Fitting a nanobody to RecX

An isoleucine sits on a loop of the regulatory protein RecX, offering a greasy side chain just before a helix begins. That loop, the neighbouring helices and a short strand form the target site for a 121-residue nanobody.

RecX sequence: MDTSKTYTVDEAKRKLEHYCAYQERCHKEVRQKLRDMGMIPEVIDHITVHLIEHNFLNEERFAKAFVRGKFRMKKWGKNRLVRELKFRAISKYSMDVALKEIDLDDYEQTLDDLVQKRIAQVKEPNVYKKKKKVADYLLYRGWESALVYDKINAYLK

Starting binder: QVQLVESGGGLVQAGDSLRLSCAASGLTFSTYILGWFRQAPGREREFVASISTEGITIYGTDSVKGRFAISRDNAKNTMYLQMNSLKPEDTAVYYCAALHKGSLSAEGLYWGQGTQVTVSS

Co-folded model of the target and the binder:
């Protein structure tokens, strides 16, 4: 008997309340979770409205948590953070608010630390090729080109 | 051309059972989330049940969950709703619905034309 895969709409609401309480979620994630549970759009919309009205789901709160977490743990620069938030359909307002969570001095210090660490890791005797390898690493992670090259050129002459 | 056709409706007495079927042409149910909705005169359309491609079932209310069972037979490209212990308040037009599991919007949503279920006292 496999009854663990059967829900009422009310049970699904409770499950999604827990899903959102466990960690901040974006609307895209919540809608996909409900689709994976087999729900039709009318039911998905109904439950999503419920989660928003009861403050389980909040776009701005998600964006702030995302920016803080990815900057702290992954050391992503703002270009990558913006791209990832846009992919999740986060509004410009929520993105702008969330990016302000990054202290400017912390942002510059993190880039400086990453550049120094990457320079030490890259074993390349040609200084031009080394600069490119270090820059490509940081640009891929969303750090701004002008900032990246300013830091690289300060350490590699 | 996609078509969903419901069948199995009719007039029954309270306490009776009915089995609704939904057959599809122009699509393959195996990649679709399937569902039943109903609409009584003068009321808004109500979610009855759905079943995912992996067999997860959702019911609108505890009353429906205790009396109705949704199922699918992908080999026959057919979905069913077994309705037991029918009550007069179950009287409605019942609609089959299908949504492709990869769809992010209602664009992939298909509806049938409906089948009447009437439950008399």
């Amino acid at each position: 008997m496999d009854t663990s895969k059967t829900y009422t709409v009310d049970e699904a609401k409770r499950k999604l309340e827990h899903y959102c309480a466990y960690q901040e979620r974006c609307h895209k994630e919540v809608r996909q979770k409900l689709r994976d549970m087999g729900m039709i759009p009318e039911v998905i919309d109904h439950i999503t409205v419920h989660l928003i009205e009861h403050n389980f789901l909040n776009e701005e709160r998600f964006a702030k948590a995302f920016v803080r977490g990815k900057f702290r743990m992954k050391k992503w620069g703002k270009n990558r953070l913006v791209r990832e938030l846009k992919f999740r359909a986060i509004s410009k307002y929520s993105m702008d608010v969330a990016l302000k969570e990054i202290d400017l001095d912390d942002y510059e210090q993190t880039l400086d630390d990453l550049v120094q660490k990457r320079i030490a890791q890259v074993k390349e005797p040609n200084v031009y090729k080394k600069k490119k390898k270090v820059a490509d690493y940081l640009l891929y992670r969303g750090w701004e080109s002008a900032l990246v090259y300013d830091k690289i050129n300060a350490y590699l002459k | 051309q996609v078509q969903l056709v419901e069948s199995g409706g009719g007039l029954v007495q309270a306490g009776d059972s009915l089995r609704l079927s939904c057959a599809a042409s122009g699509l393959t149910f195996s990649t679709y989330i399937l569902g039943w909705f109903r609409q009584a005169p003068g009321r808004e359309r109500e979610f009855v049940a759905s079943i995912s491609t992996e067999g997860i079932t959702i019911y609108g209310t505890d009353s429906v969950k205790g009396r109705f069972a949704i199922s699918r037979d992908n080999a026959k490209n057919t979905m069913y709703l077994q309705m037991n212990s029918l009550k007069p308040e179950d009287t409605a037009v019942y609609y089959c619905a299908a949504l492709h599991k990869g769809s992010l919007s209602a664009e992939g949503l298909y509806w049938g034309q409906g089948t009447q279920v009437t439950v008399s006292s």

Every structure and outcome here comes from computer prediction, with nothing measured at the bench. Numbering runs sequentially along each chain, without an antibody scheme.

At the start, that isoleucine, RecX Ile40, rests against the binder's framework residue Phe37. The binder's second variable loop, CDR2, pairs with the RecX strand through the backbones of Thr57 and Tyr59. This design is the first running best.

Problem: Were the binder to carry Ile58Val in CDR2, how would it fare?

Solution: Likely better, and the mutation is kept. Isoleucine touches RecX Tyr7 and Met39, while valine, one carbon smaller, touches only Met39. It may fit more easily beside the paired strands, though the contacts alone do not explain the gain.

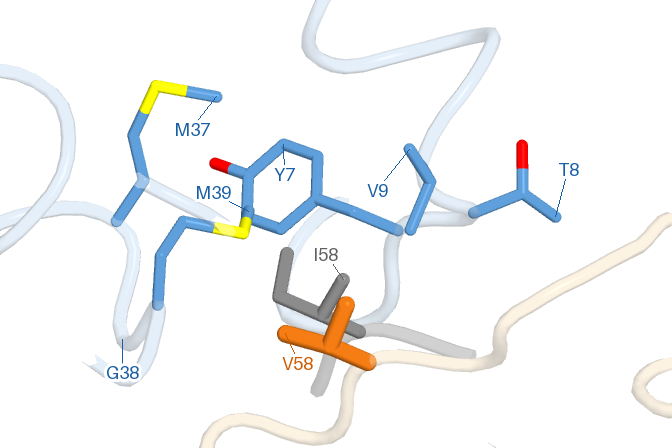
Ile58Val, with the old side chain gray, the new one orange, and RecX residues including Tyr7 and Met39 blue. Only one of the repeated predictions is pictured each time, with dashes for its possible hydrogen bonds; only those that persist from model to model count as bonds in the text.

Problem: Do Thr57Asn and Tyr59Leu in CDR2, with Leu104Gln in CDR3, strengthen or weaken the complex?

Solution: They are predicted to weaken it greatly. Backbone pairing survives, but Asn57 lacks threonine's hydrogen bond to RecX Thr6. Leu59 keeps contact with RecX Thr6 and adds Thr8, while the binder's Lys65 loses both. Binder position 104 only grazes the target either way. No single mutation can be blamed.

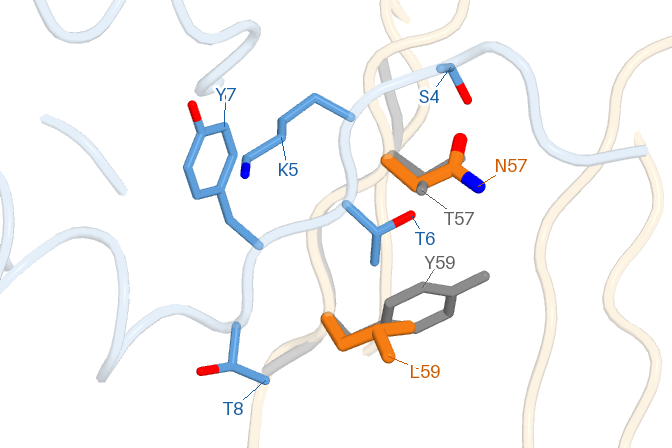
Tyr59Leu and Thr57Asn beside RecX Lys5 through Thr8.

Problem: In which direction do Tyr59His and the CDR3 mutation Ser103His push binding?

Solution: Downward, in the prediction. His103 preserves a backbone hydrogen bond to RecX Arg35. His59 still pairs with the strand, but both it and the binder's Lys65 stop leaning on RecX Thr6, which may account for the decline.

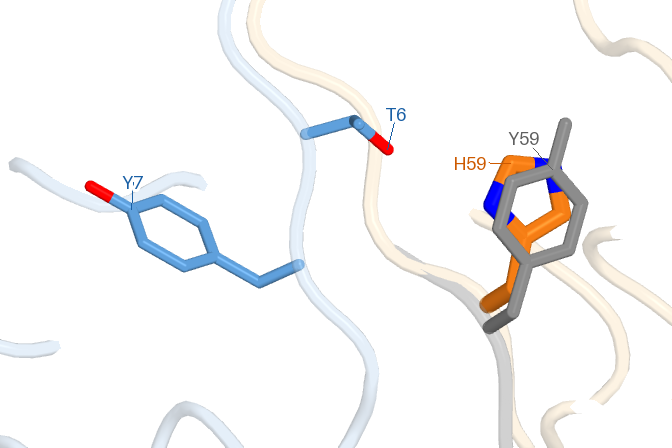
Tyr59His near RecX Thr6 and Tyr7.

Problem: How would a mutant with Ile33Glu in CDR1 and Tyr59Pro compare with the running best?

Solution: Likely far worse, with no reliable bound structure to inspect. Glutamate puts a charge where the binder's Ile33 meets RecX Ile40, and proline lacks the backbone NH used in strand pairing. Either could be responsible.

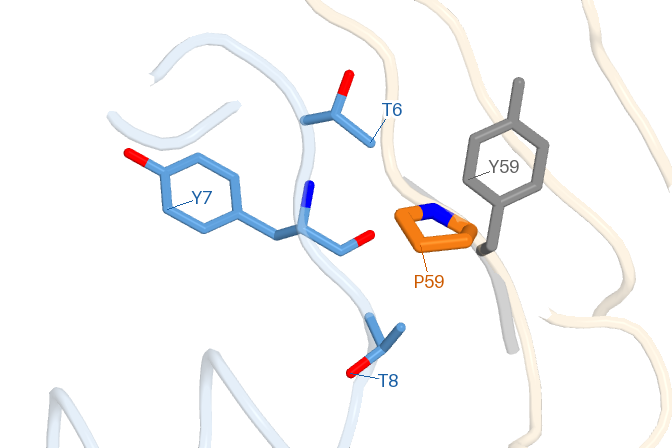
Tyr59Pro overlaid on the earlier pose, with RecX Thr6, Tyr7 and Thr8.

Problem: Does Tyr59Met alone strengthen or weaken the complex?

Solution: It sharply weakens the modelled complex. The backbone bonds to RecX Tyr7 and Val9 remain, but contact with Thr6 disappears, and the binder's Ile56 loses RecX Lys5. Tyrosine's flat ring probably supports this region in a way flexible methionine cannot.

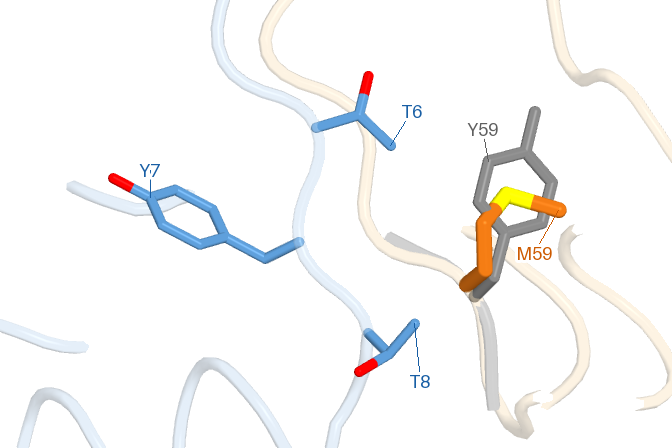
Tyr59Met alongside RecX Thr6, Tyr7 and Thr8.

Problem: Which way do Ile33Leu in CDR1 and Leu109Met in CDR3 move binding?

Solution: Predicted binding rises, and both join the running best. Binder position 33 eases away from RecX Ile40, while position 109, previously without steady contact, now reaches it. Methionine's pliable, nonpolar chain plausibly suits that isoleucine, but the two contributions cannot be separated.

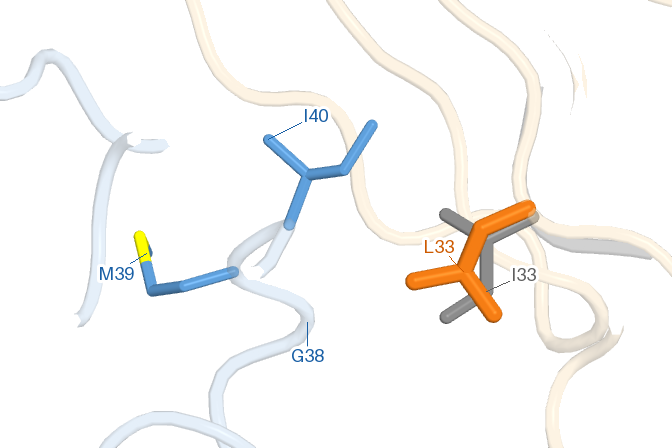
Ile33Leu facing RecX Gly38, Met39 and Ile40.

Problem: With Ile56Val and Tyr59Arg in CDR2 and Leu99Glu in CDR3, how would the binder fare?

Solution: Likely much worse, and its placement becomes uncertain. In the running best, Ile56 touches RecX Lys5, Tyr7, Met37 and Gly38, Tyr59 touches RecX Thr6, and Leu99 touches RecX Pro41. Shrinking one packing side chain and charging two others may undermine these contacts.

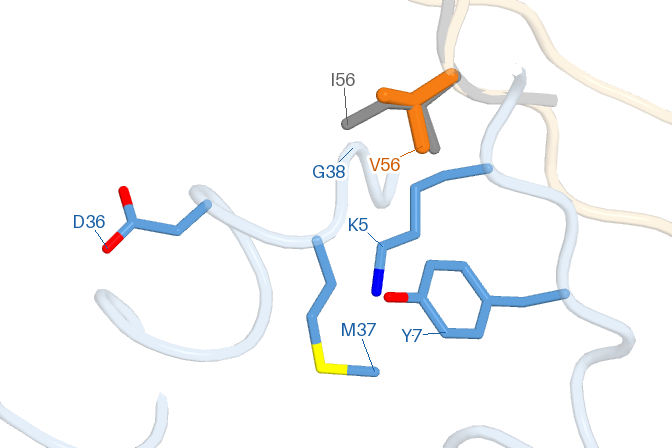
Ile56Val superimposed on the earlier pose, near RecX Lys5, Tyr7 and Met37.

Problem: Do Ile56Tyr, Val58Ile and Leu104Thr tighten or loosen the complex?

Solution: They are expected to loosen it greatly. Tyr56 keeps RecX Lys5 and Met37 but loses Tyr7 and Gly38, perhaps because its ring fits poorly between strand and loop. Ile58 regains RecX Tyr7 but undoes an earlier gain, and binder position 104 remains peripheral.

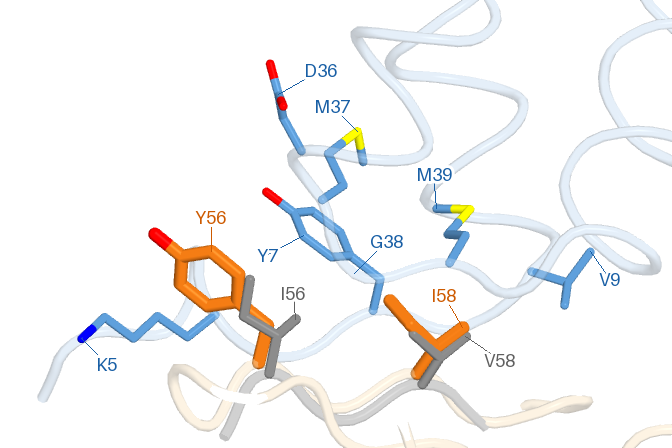
Ile56Tyr and Val58Ile among RecX Lys5, Tyr7, Met37 and Met39.

Problem: Where do Ile56Val, Thr57Trp and Ser103Lys send binding?

Solution: Steeply downward, as computed. Val56 no longer reaches RecX Met37 or Gly38, and Trp57 trades the hydrogen bond to RecX Thr6 for simple contact. Lys103 retains the backbone bond to RecX Arg35, so the CDR2 mutations are the likelier causes.

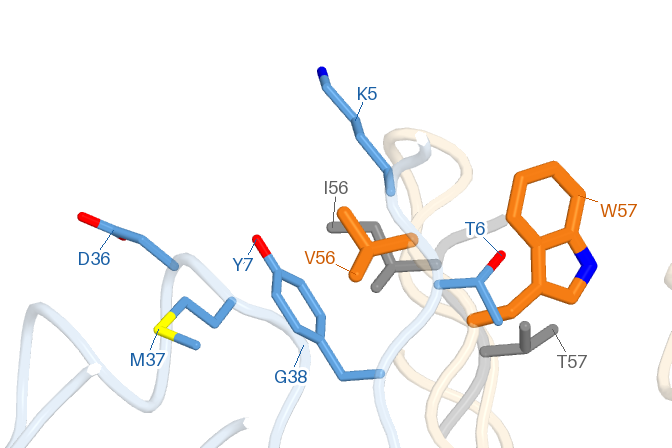
Ile56Val and Thr57Trp with RecX Thr6, Met37 and Gly38.

Problem: Were the binder to carry Ala97Arg in CDR3, how would it compare?

Solution: Likely far worse than the running best. The alanine makes no lasting target contact, and the mutant has no trustworthy pose. Arginine may lack room among its present neighbours, but no contacts confirm that.

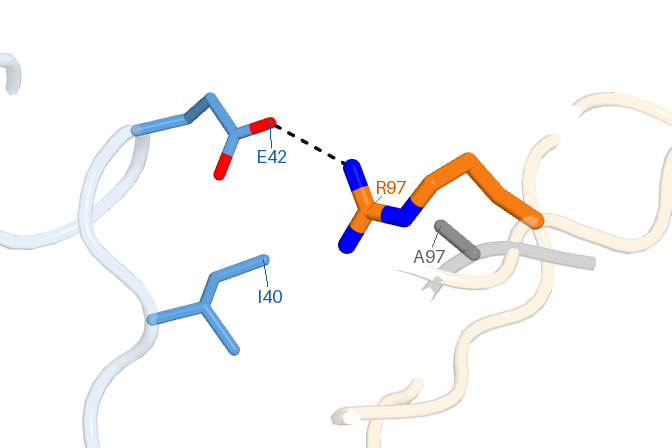
Ala97Arg with RecX Ile40 and Glu42.

Problem: Does Leu34Met in CDR1 strengthen or weaken the complex?

Solution: Neither, by prediction, so the running best stands. Neither side chain steadily touches RecX, which fits the small effect of swapping similar nonpolar residues.

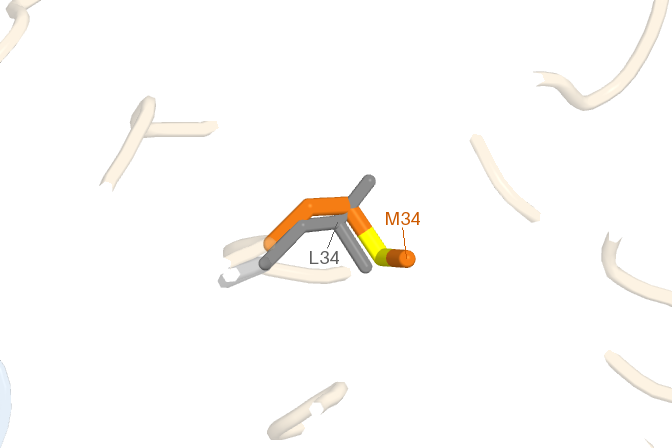
Leu34Met, with no RecX residue close enough to draw.

Problem: In which direction does Thr57Ala push binding?

Solution: Predicted binding falls. Alanine keeps the backbone bonds to RecX Lys5 and Tyr7 and touches Thr6, but the hydrogen bond to Thr6 is gone. This lone mutation suggests that the binder's threonine hydroxyl matters.

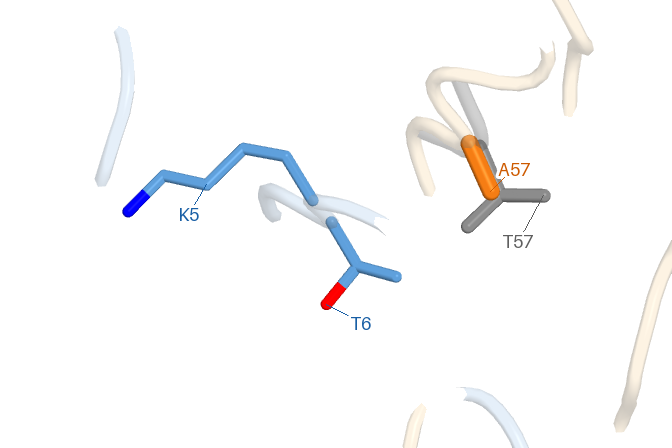
Thr57Ala next to RecX Lys5 and Thr6.

Problem: How would the binder fare with Leu34Met, Ala97Arg and Leu99Ala together?

Solution: Likely better, and all three are carried forward. Unlike alanine, Arg97 lies against RecX Ile40 and forms a salt bridge with Glu42, using both its hydrocarbon stem and its charged tip. Ala99 keeps leucine's contact with RecX Pro41, and Met34 just brushes RecX Ile40. The binder's Ser50, Ser52 and Met109 gain contacts with RecX Ile40, Gly38 and Pro41, respectively.

Since Ala97Arg alone does badly and Leu34Met alone is neutral, a reasonable inference is that trimming Leu99 makes room for arginine. Leu99Ala is not tested alone, however.

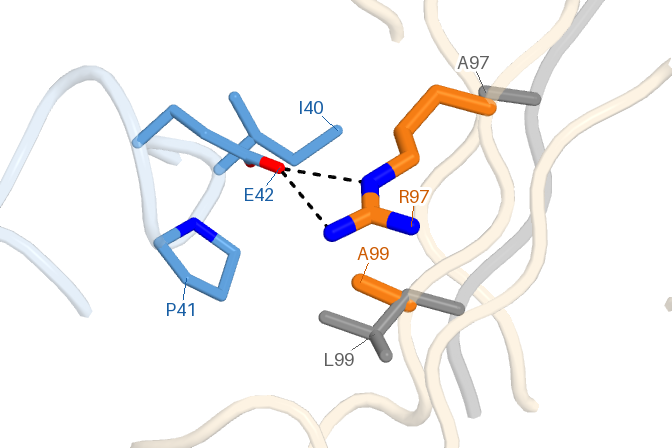
Leu99Ala and Ala97Arg beside RecX Ile40, Pro41 and Glu42.

Problem: Do Ser50Val and Thr57Asp, both in CDR2, strengthen or weaken the complex?

Solution: They are predicted to weaken it severely, leaving no dependable pose. Valine may crowd the spot where serine meets RecX Ile40, while aspartate brings a charge where threonine bonds to RecX Thr6. Their shares are unknown.

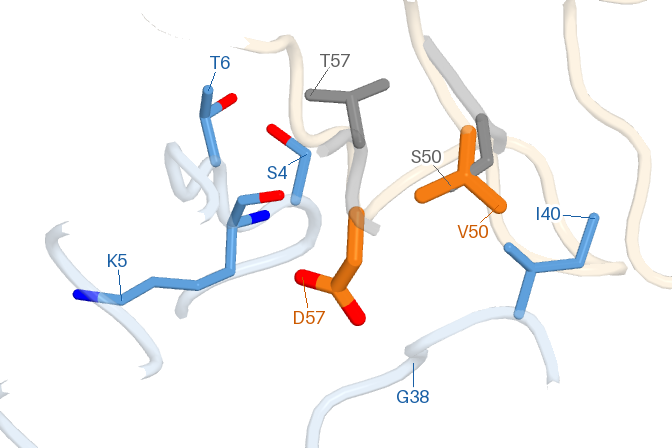
Thr57Asp and Ser50Val placed on the earlier pose, with RecX Thr6 and Ile40.

Problem: Which way do Leu33Phe in CDR1 and Ser52Arg in CDR2 move binding?

Solution: Far downward, in the prediction, and the bound arrangement is unresolved. The binder's Leu33 and Ser52 sit against RecX Ile40 and Gly38, so larger replacements may crowd that loop.

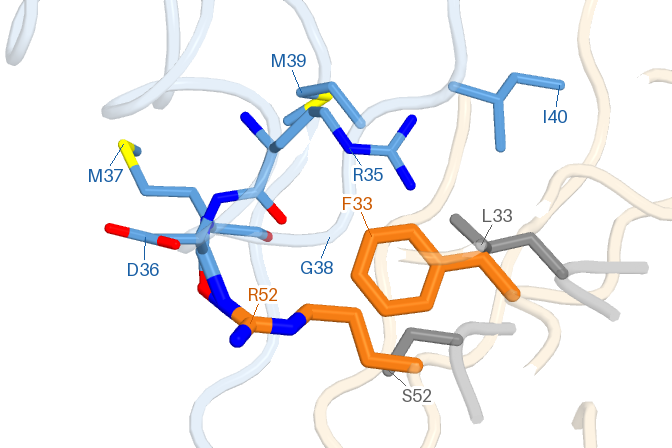
Ser52Arg and Leu33Phe overlaid on the earlier pose, with RecX Arg35 through Ile40.

The overall best carries Ile33Leu, Leu34Met, Ile58Val, Ala97Arg, Leu99Ala and Leu109Met. It is predicted to bind far better than the start, with a confidently modelled interface.

Final binder: QVQLVESGGGLVQAGDSLRLSCAASGLTFSTYLMGWFRQAPGREREFVASISTEGITVYGTDSVKGRFAISRDNAKNTMYLQMNSLKPEDTAVYYCRAAHKGSLSAEGMYWGQGTQVTVSS

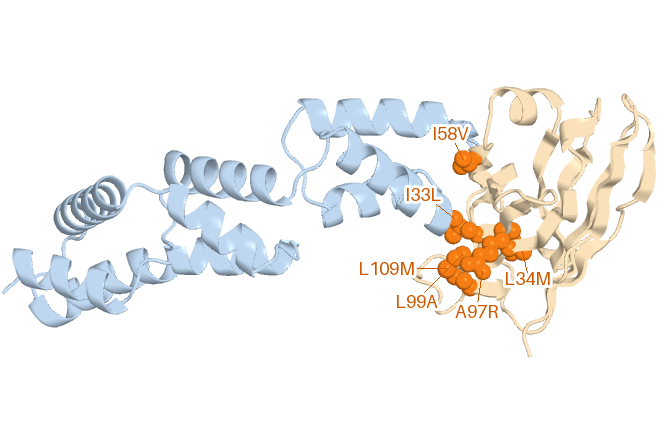
The final complex, with RecX pale blue, the binder pale orange and side chains that differ from the start as orange spheres.

Along the RecX strand, the predictions favor backbone pairing through binder positions 57 and 59, with threonine at 57 to hydrogen-bond to RecX Thr6 and tyrosine at 59 to rest against it. Pairing alone is not enough, as several poorer mutants retain it. Nearby, they favor valine at 58 against RecX Met39 and, less certainly, isoleucine at 56. The best design also keeps framework Phe47 against RecX Val9, Ile40 and Val43, and Lys65 in a salt bridge with RecX Glu11.

Around RecX Ile40 and Pro41, they favor nonpolar binder side chains at 33 and 109, plus Arg97 reaching RecX Glu42 when accompanied by Ala99 and Met34. They argue against replacing the binder's Thr57 or Tyr59, or adding Arg97 alone. On the weaker evidence of combined mutations, they also discourage acidic residues at binder positions 33 and 99, and extra bulk at 33, 50 and 52.